Designing a minibinder for a bacteriophage protein

A methionine in a loop near the target's N-terminus lies against the strands of the starting binder. The target is a bacteriophage protein from Enterobacterales, and the binder is a 74-residue miniprotein.

Target sequence: MAGNAYLTRMPLGFVGAVTRPRDLTIEPVTLDHTNLFSTYGLLGKYVNDQFVPLVDGDTIDKVKGIFVRPFPITSAPDLAYLGITANQVGDNLKRGYICVKATAGNAATAKKGDPVYVRVTAGTTASPVGSFVLTPDATAENTPQLTNAEVMGPGEADGRIEIAFNI

Starting binder: HHHYHRVDVWVYFEGLWIHLNLWYHEKYPIYYMVEERDKHGRYHYFIVWIHKEGNDLVIWVRDDDKEKKVIIKQ

All structures and outcomes here are computed rather than measured, with each change judged from its modelled interface. Every variant carries substitutions in the binder and is compared with the parent, the best design so far.

1. What follows from methionine in place of Ile30 (strand 3) and tyrosine in place of Phe46 (strand 4)? Prediction: The pair is strongly beneficial and is carried forward. Met30 rests against target Thr74, which isoleucine only grazes, and Tyr46 brushes target Pro21, whereas phenylalanine has no steady contact. These small gains do not fully explain so large an effect.

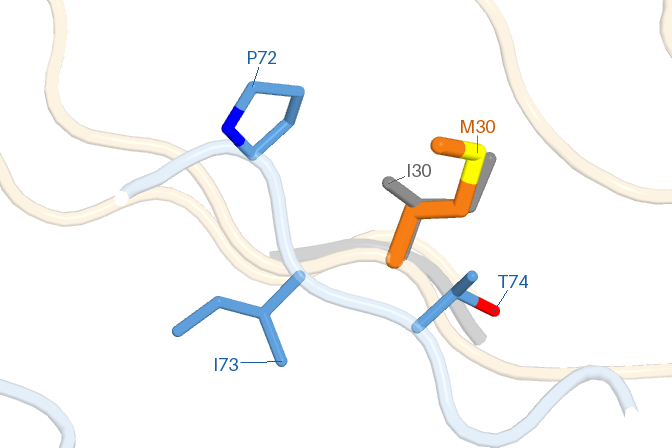
Methionine in place of Ile30 near target Pro72, Ile73 and Thr74, with the old side chain gray, the new orange and the target blue. Throughout, dashed lines are the polar contacts of just the one model drawn; a bond that most other predictions lack is treated as absent in the text.

2. What about isoleucine in place of Tyr46 and glutamate in place of loop residue Asp64? Prediction: This is deleterious, and the parent stays. Position 46 loses its light touch on target Pro21. Glu64 still meets target Arg22, but the longer acid approaches target Asp23, which may repel it.

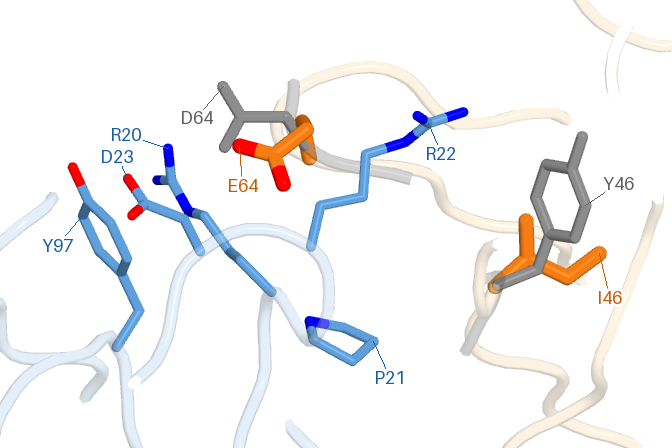
Glutamate at 64 and isoleucine at 46, with target Arg20, Pro21, Arg22 and Asp23.

3. How does strand 3 take glutamine in place of Tyr31 and arginine in place of Met33? Prediction: The variant is beneficial and becomes the parent. Gln31 covers less of the target but keeps the backbone pairing with its Ile73. Arg33, like methionine, lies against target Pro21 and Phe71, and it adds a hydrogen bond to that proline's backbone, which may offset the reduced packing.

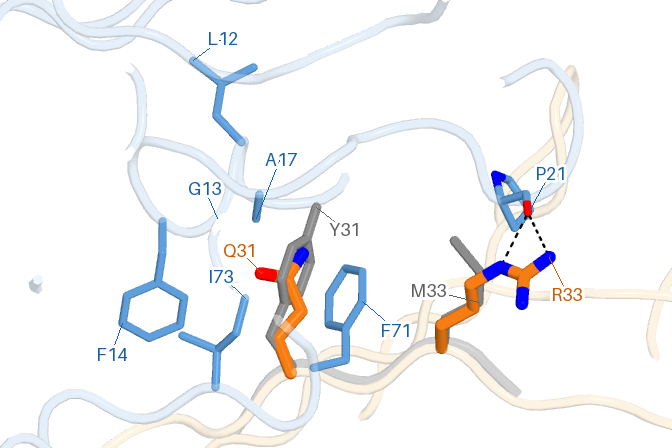
Glutamine at 31 and arginine at 33, with target Phe14, Pro21, Phe71 and Ile73.

4. What happens with tyrosine in place of both Gln31 and Arg33? Prediction: The effect is strongly deleterious. Tyr31 spreads over target Met10, Gly13, Phe14 and Ala17, but Tyr33 lacks arginine's hydrogen bond to target Pro21. Bonds to target Thr74 and Asp78 also vanish, suggesting that the two rings shift the binder.

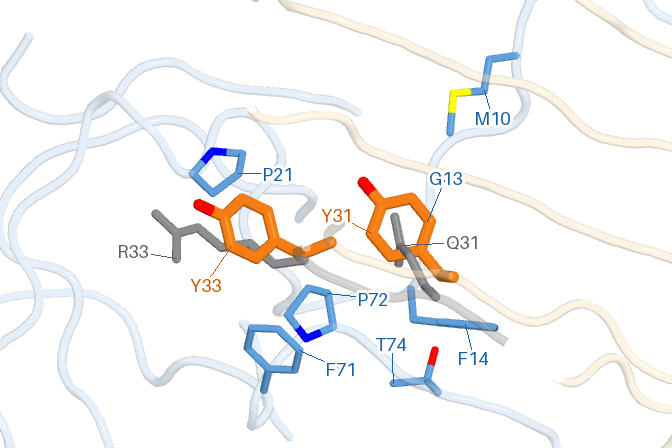
Tyrosines at 31 and 33, with target Met10, Phe14, Pro21 and Phe71.

5. How do isoleucine in place of loop residue Pro29 and methionine in place of Tyr46 fare? Prediction: Together they are deleterious. Ile29 adds backbone bonding to target Ser75, and Met46 still skims target Pro21. The loss of hydrogen bonds from binder Tyr4 and Arg33 may outweigh this gain and new salt bridges elsewhere.

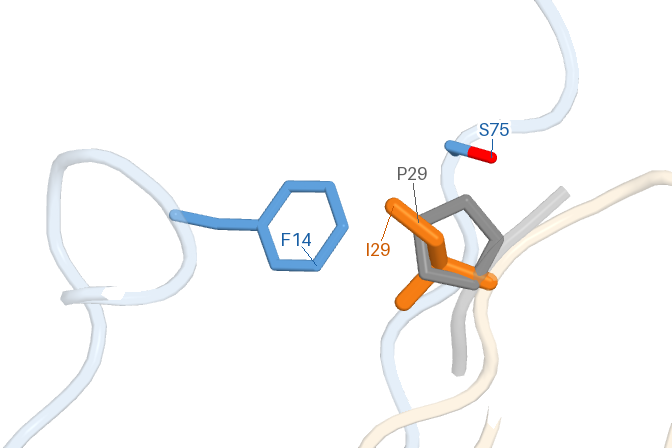
Isoleucine in place of Pro29, with target Phe14 and Ser75.

6. What comes of tyrosine in place of both Ile47 (strand 4) and Asp64? Prediction: The pair is strongly deleterious. In the parent, Ile47 nestles among target Met10, Arg20, Pro21 and Phe71, while Asp64 bonds to the backbone of target Arg22 and Asp23. Bulky rings may not fit, but the variant cannot be placed reliably, so its contacts are unknown.

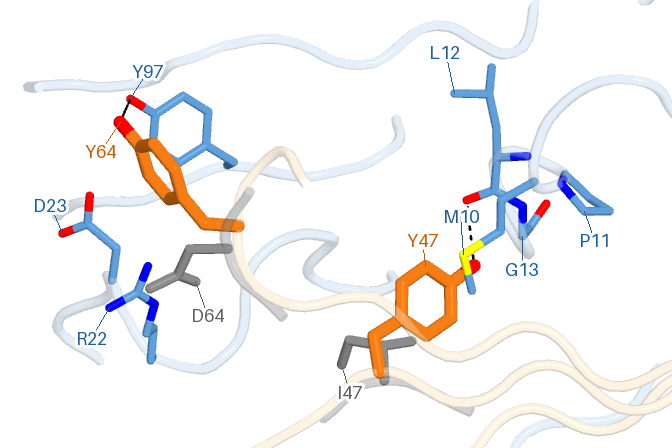
Tyrosines at 47 and 64, with target Met10, Pro11, Arg22 and Asp23.

7. What about asparagine in place of Arg62 (strand 5) and methionine in place of Lys69 (strand 6)? Prediction: This variant is strongly deleterious. Asn62 preserves contacts with target Met10 and Thr19. Met69 touches target Tyr6 but cannot donate lysine's hydrogen bond to the backbone of target Leu7, a possible cost, though neither substitution is tested alone.

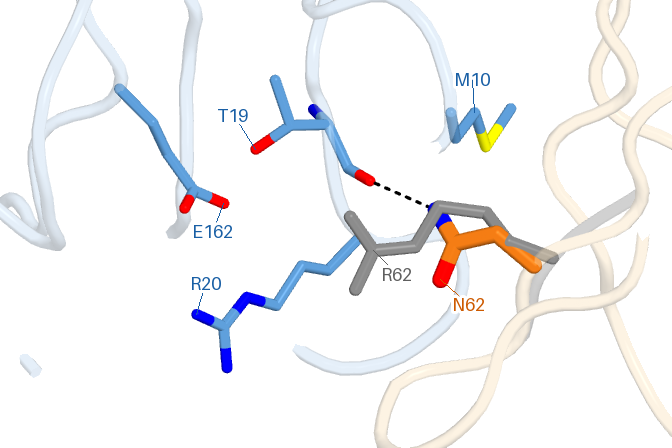
Asparagine in place of Arg62, with target Met10, Thr19, Arg20 and Glu162.

8. What is the effect of lysine in place of Arg33 and valine in place of Ile47? Prediction: It is deleterious. Lys33 keeps the charge but loses the hydrogen bond to target Pro21, and the shorter Val47 meets target Thr19 instead of Arg20 and Phe71. Exact reach and shape seem to matter.

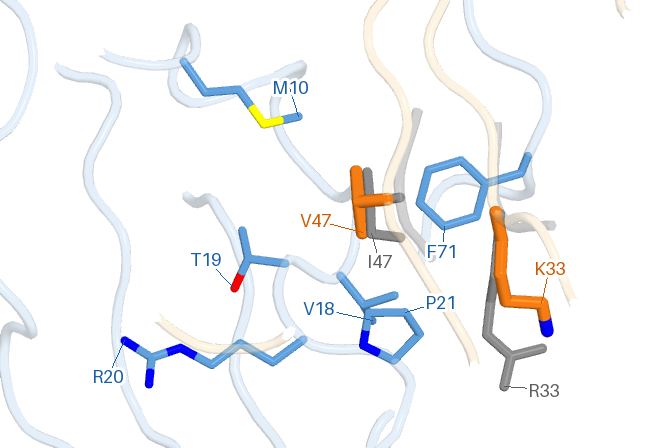
Valine at 47 and lysine at 33, with target Met10, Thr19, Pro21 and Phe71.

9. How does strand 4 respond to glutamine in place of Tyr43 and leucine in place of Tyr45? Prediction: The substitutions are deleterious. Position 43 gives up a faint contact with target Arg22, while Leu45 retains tyrosine's partners, target Pro21 and Arg22. The contacts offer little explanation.

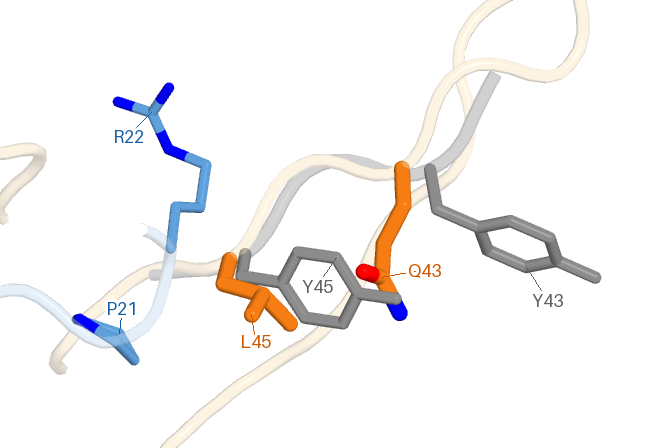
Leucine at 45 and glutamine at 43, with target Pro21 and Arg22.

10. What follows from isoleucine in place of Met30 and tyrosine in place of Gln31? Prediction: The pair is neutral, so the parent stays. Ile30 only grazes target Thr74, while Tyr31 adds contacts with target Met10, Gly13 and Ala17. The effects may cancel, or both may be small.

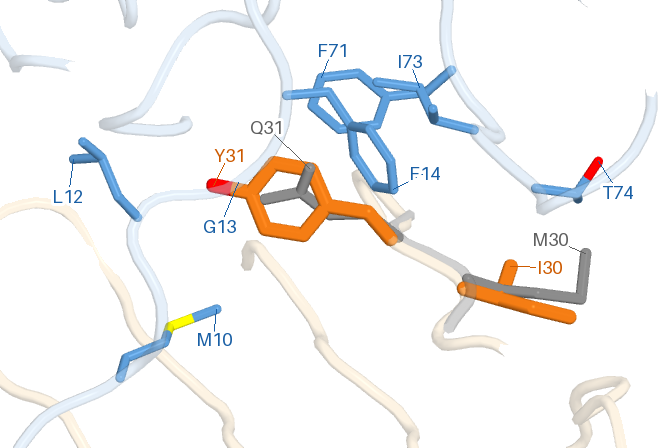
Tyrosine at 31 and isoleucine at 30, with target Met10, Phe14, Phe71 and Thr74.

11. What happens with valine in place of Ile18 (strand 2) and methionine in place of Tyr32 (strand 3)? Prediction: The result is beneficial, and both substitutions join the parent. Neither residue at 18 steadily touches the target, and Met32 takes over tyrosine's contact with target Pro72. The binder may settle differently, since its Gln31 gains a hydrogen bond to the backbone of target Phe14 and its Arg62 a salt bridge to target Glu162.

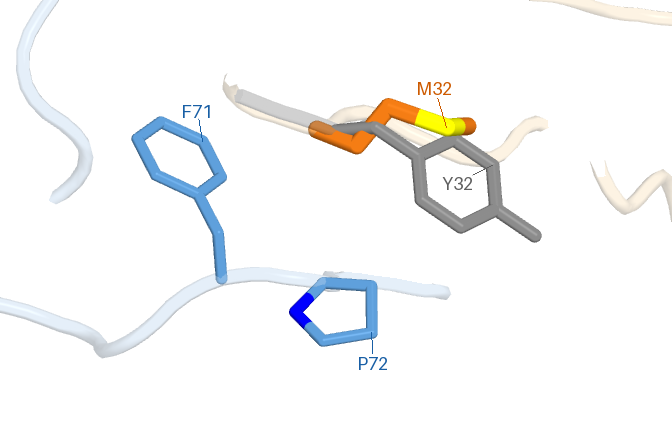
Methionine in place of Tyr32, with target Phe71 and Pro72.

12. How do glutamate in place of Gln31 and aspartate in place of Ile47 fare? Prediction: They are strongly deleterious. The parent's residues sit against largely nonpolar target side chains, including Met10, Phe14 and Phe71, where burying acids is probably costly. No trustworthy model of the complex emerges to confirm this.

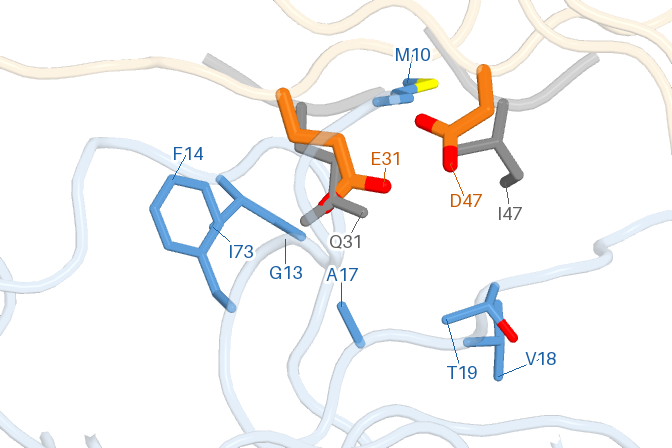
Glutamate at 31 and aspartate at 47, with target Met10, Phe14 and Ile73.

13. What about tyrosine in place of both Gln31 and Glu67 (strand 6)? Prediction: This combination is strongly deleterious. Tyr31 bonds to the target backbone at Leu12 instead of Phe14. Tyr67 lies against target Arg9 and Met10 but lacks glutamate's bond to the Met10 backbone. Because variant 10 tolerates Tyr31, position 67 is the likelier cause, although the parents differ.

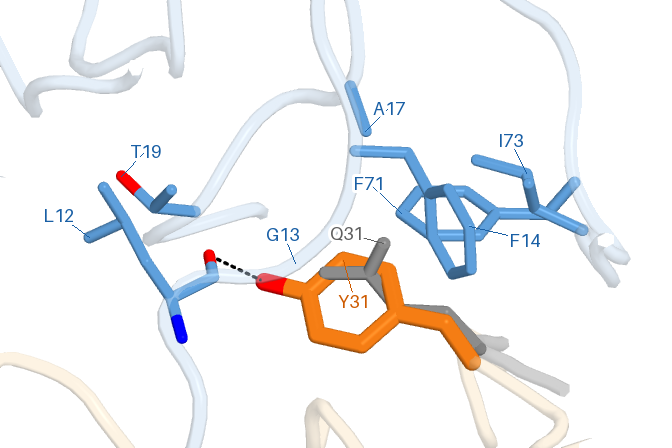
Tyrosine in place of Gln31, with target Leu12, Phe14, Phe71 and Ile73.

14. What comes of tryptophan in place of Met32 and tyrosine in place of Glu53 (strand 4)? Prediction: The outcome is deleterious. Trp32 still meets target Pro72, but Tyr53 loses contact with target Gly3 and the hydrogen bond to the backbone of target Asn4. Lost salt bridges to target Arg20 and Arg22 may also contribute.

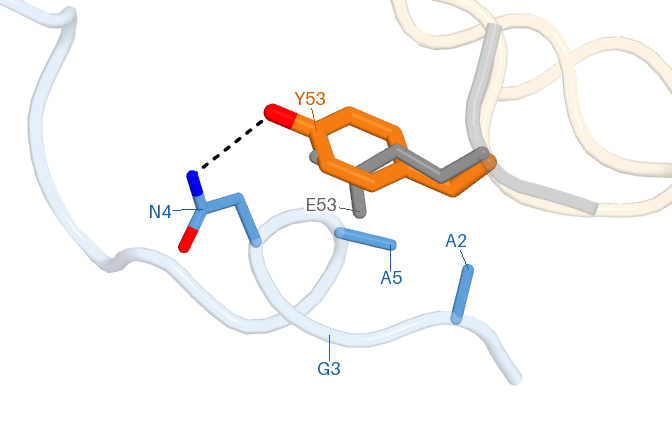
Tyrosine in place of Glu53, with target Ala2, Gly3, Asn4 and Ala5.

15. How does the current parent take tyrosine in place of both Gln31 and Arg33? Prediction: As in variant 4, the pair is strongly deleterious. Tyr31 broadens its packing, yet hydrogen bonds from binder position 33 to target Pro21 and from binder Pro29 to target Thr74 disappear again. Added packing apparently fails to compensate.

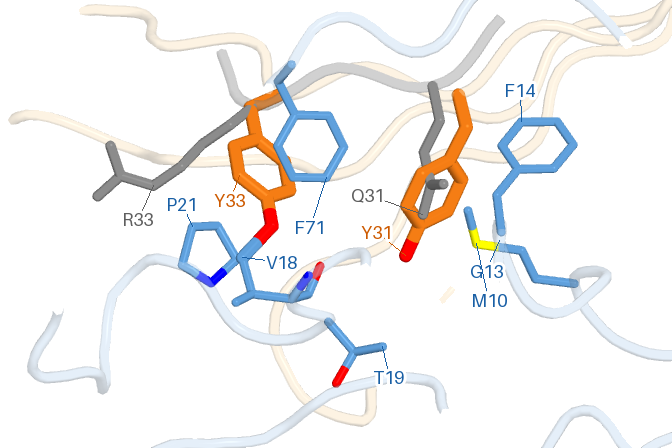
Tyrosines at 31 and 33, with target Gly13, Phe14, Pro21 and Phe71.

16. What is the effect of alanine in place of Asp63 (strand 5) and glutamine in place of Asp64? Prediction: Removing both acids is deleterious. The aspartates form salt bridges with target Arg22 and Arg20, respectively. Their replacements still touch these arginines, so lost charge pairing is a plausible cause.

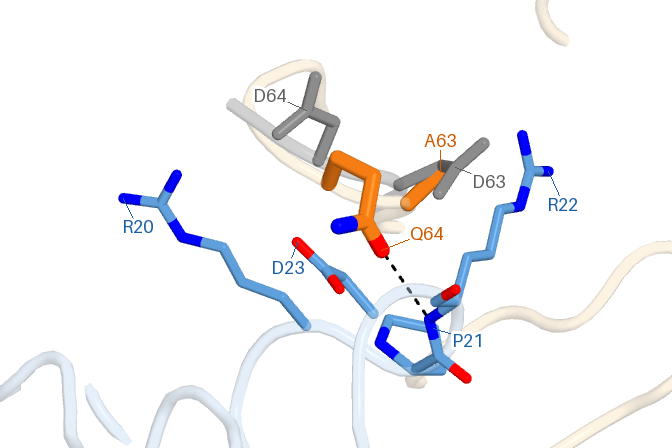
Glutamine at 64 and alanine at 63, with target Arg20, Pro21, Arg22 and Asp23.

17. What happens with methionine in place of His25 (strand 2) and serine in place of Met32? Prediction: The variant is strongly deleterious. Position 25 trades target Ala76 for Thr74, and the small, polar Ser32 scarcely reaches target Pro72. Thinner packing may be responsible, along with lost hydrogen bonds from binder Tyr4 and Arg33.

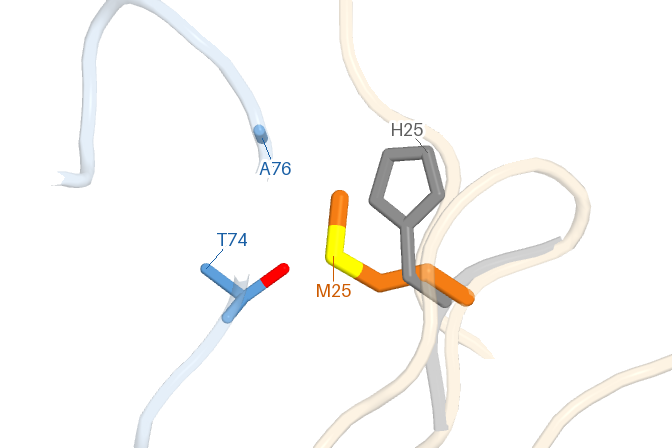
Methionine in place of His25, with target Thr74 and Ala76.

The best design overall is variant 11. Relative to the start, its combination of Val18, Met30, Gln31, Met32, Arg33 and Tyr46 is predicted to be strongly beneficial, and its interface is modelled with confidence.

Final binder: HHHYHRVDVWVYFEGLWVHLNLWYHEKYPMQMRVEERDKHGRYHYYIVWIHKEGNDLVIWVRDDDKEKKVIIKQ

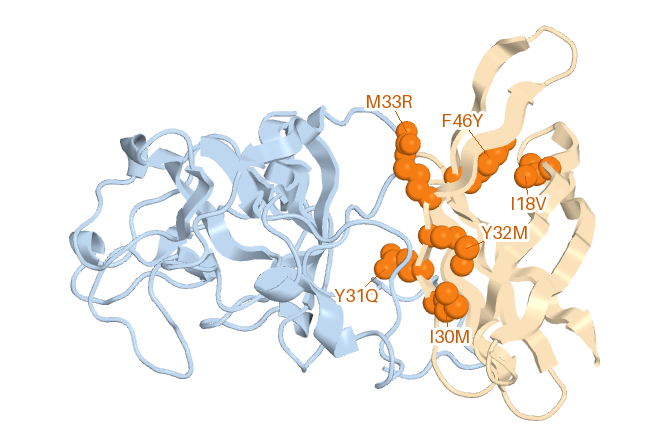
The final complex, with the target pale blue, the binder pale orange and side chains that differ from the start as orange spheres.

The predictions favor a binder that combines nonpolar packing with hydrogen bonds to the backbone of the target's loops, though paired substitutions leave individual preferences tentative. On strand 3, they favor backbone pairing between position 31 and target Ile73, with glutamine there (tyrosine is tolerated in one setting), methionines at 30 and 32, and arginine at 33 to bond with target Pro21. Binder Ile47 suits the patch around target Met10 and Phe71, while binder Tyr45 and the unvaried Trp60 supply aromatic packing. Polar side chains at 53, 67 and 69 bond to the target's N-terminal backbone, and binder Arg62, Asp63 and Asp64 meet opposite charges.

The predictions disfavor paired tyrosines at 31 and 33, acids at 31 and 47, and variants that resize Ile47, shrink Met32, neutralize both aspartates or give up side-chain hydrogen bonds to the target's N-terminal backbone.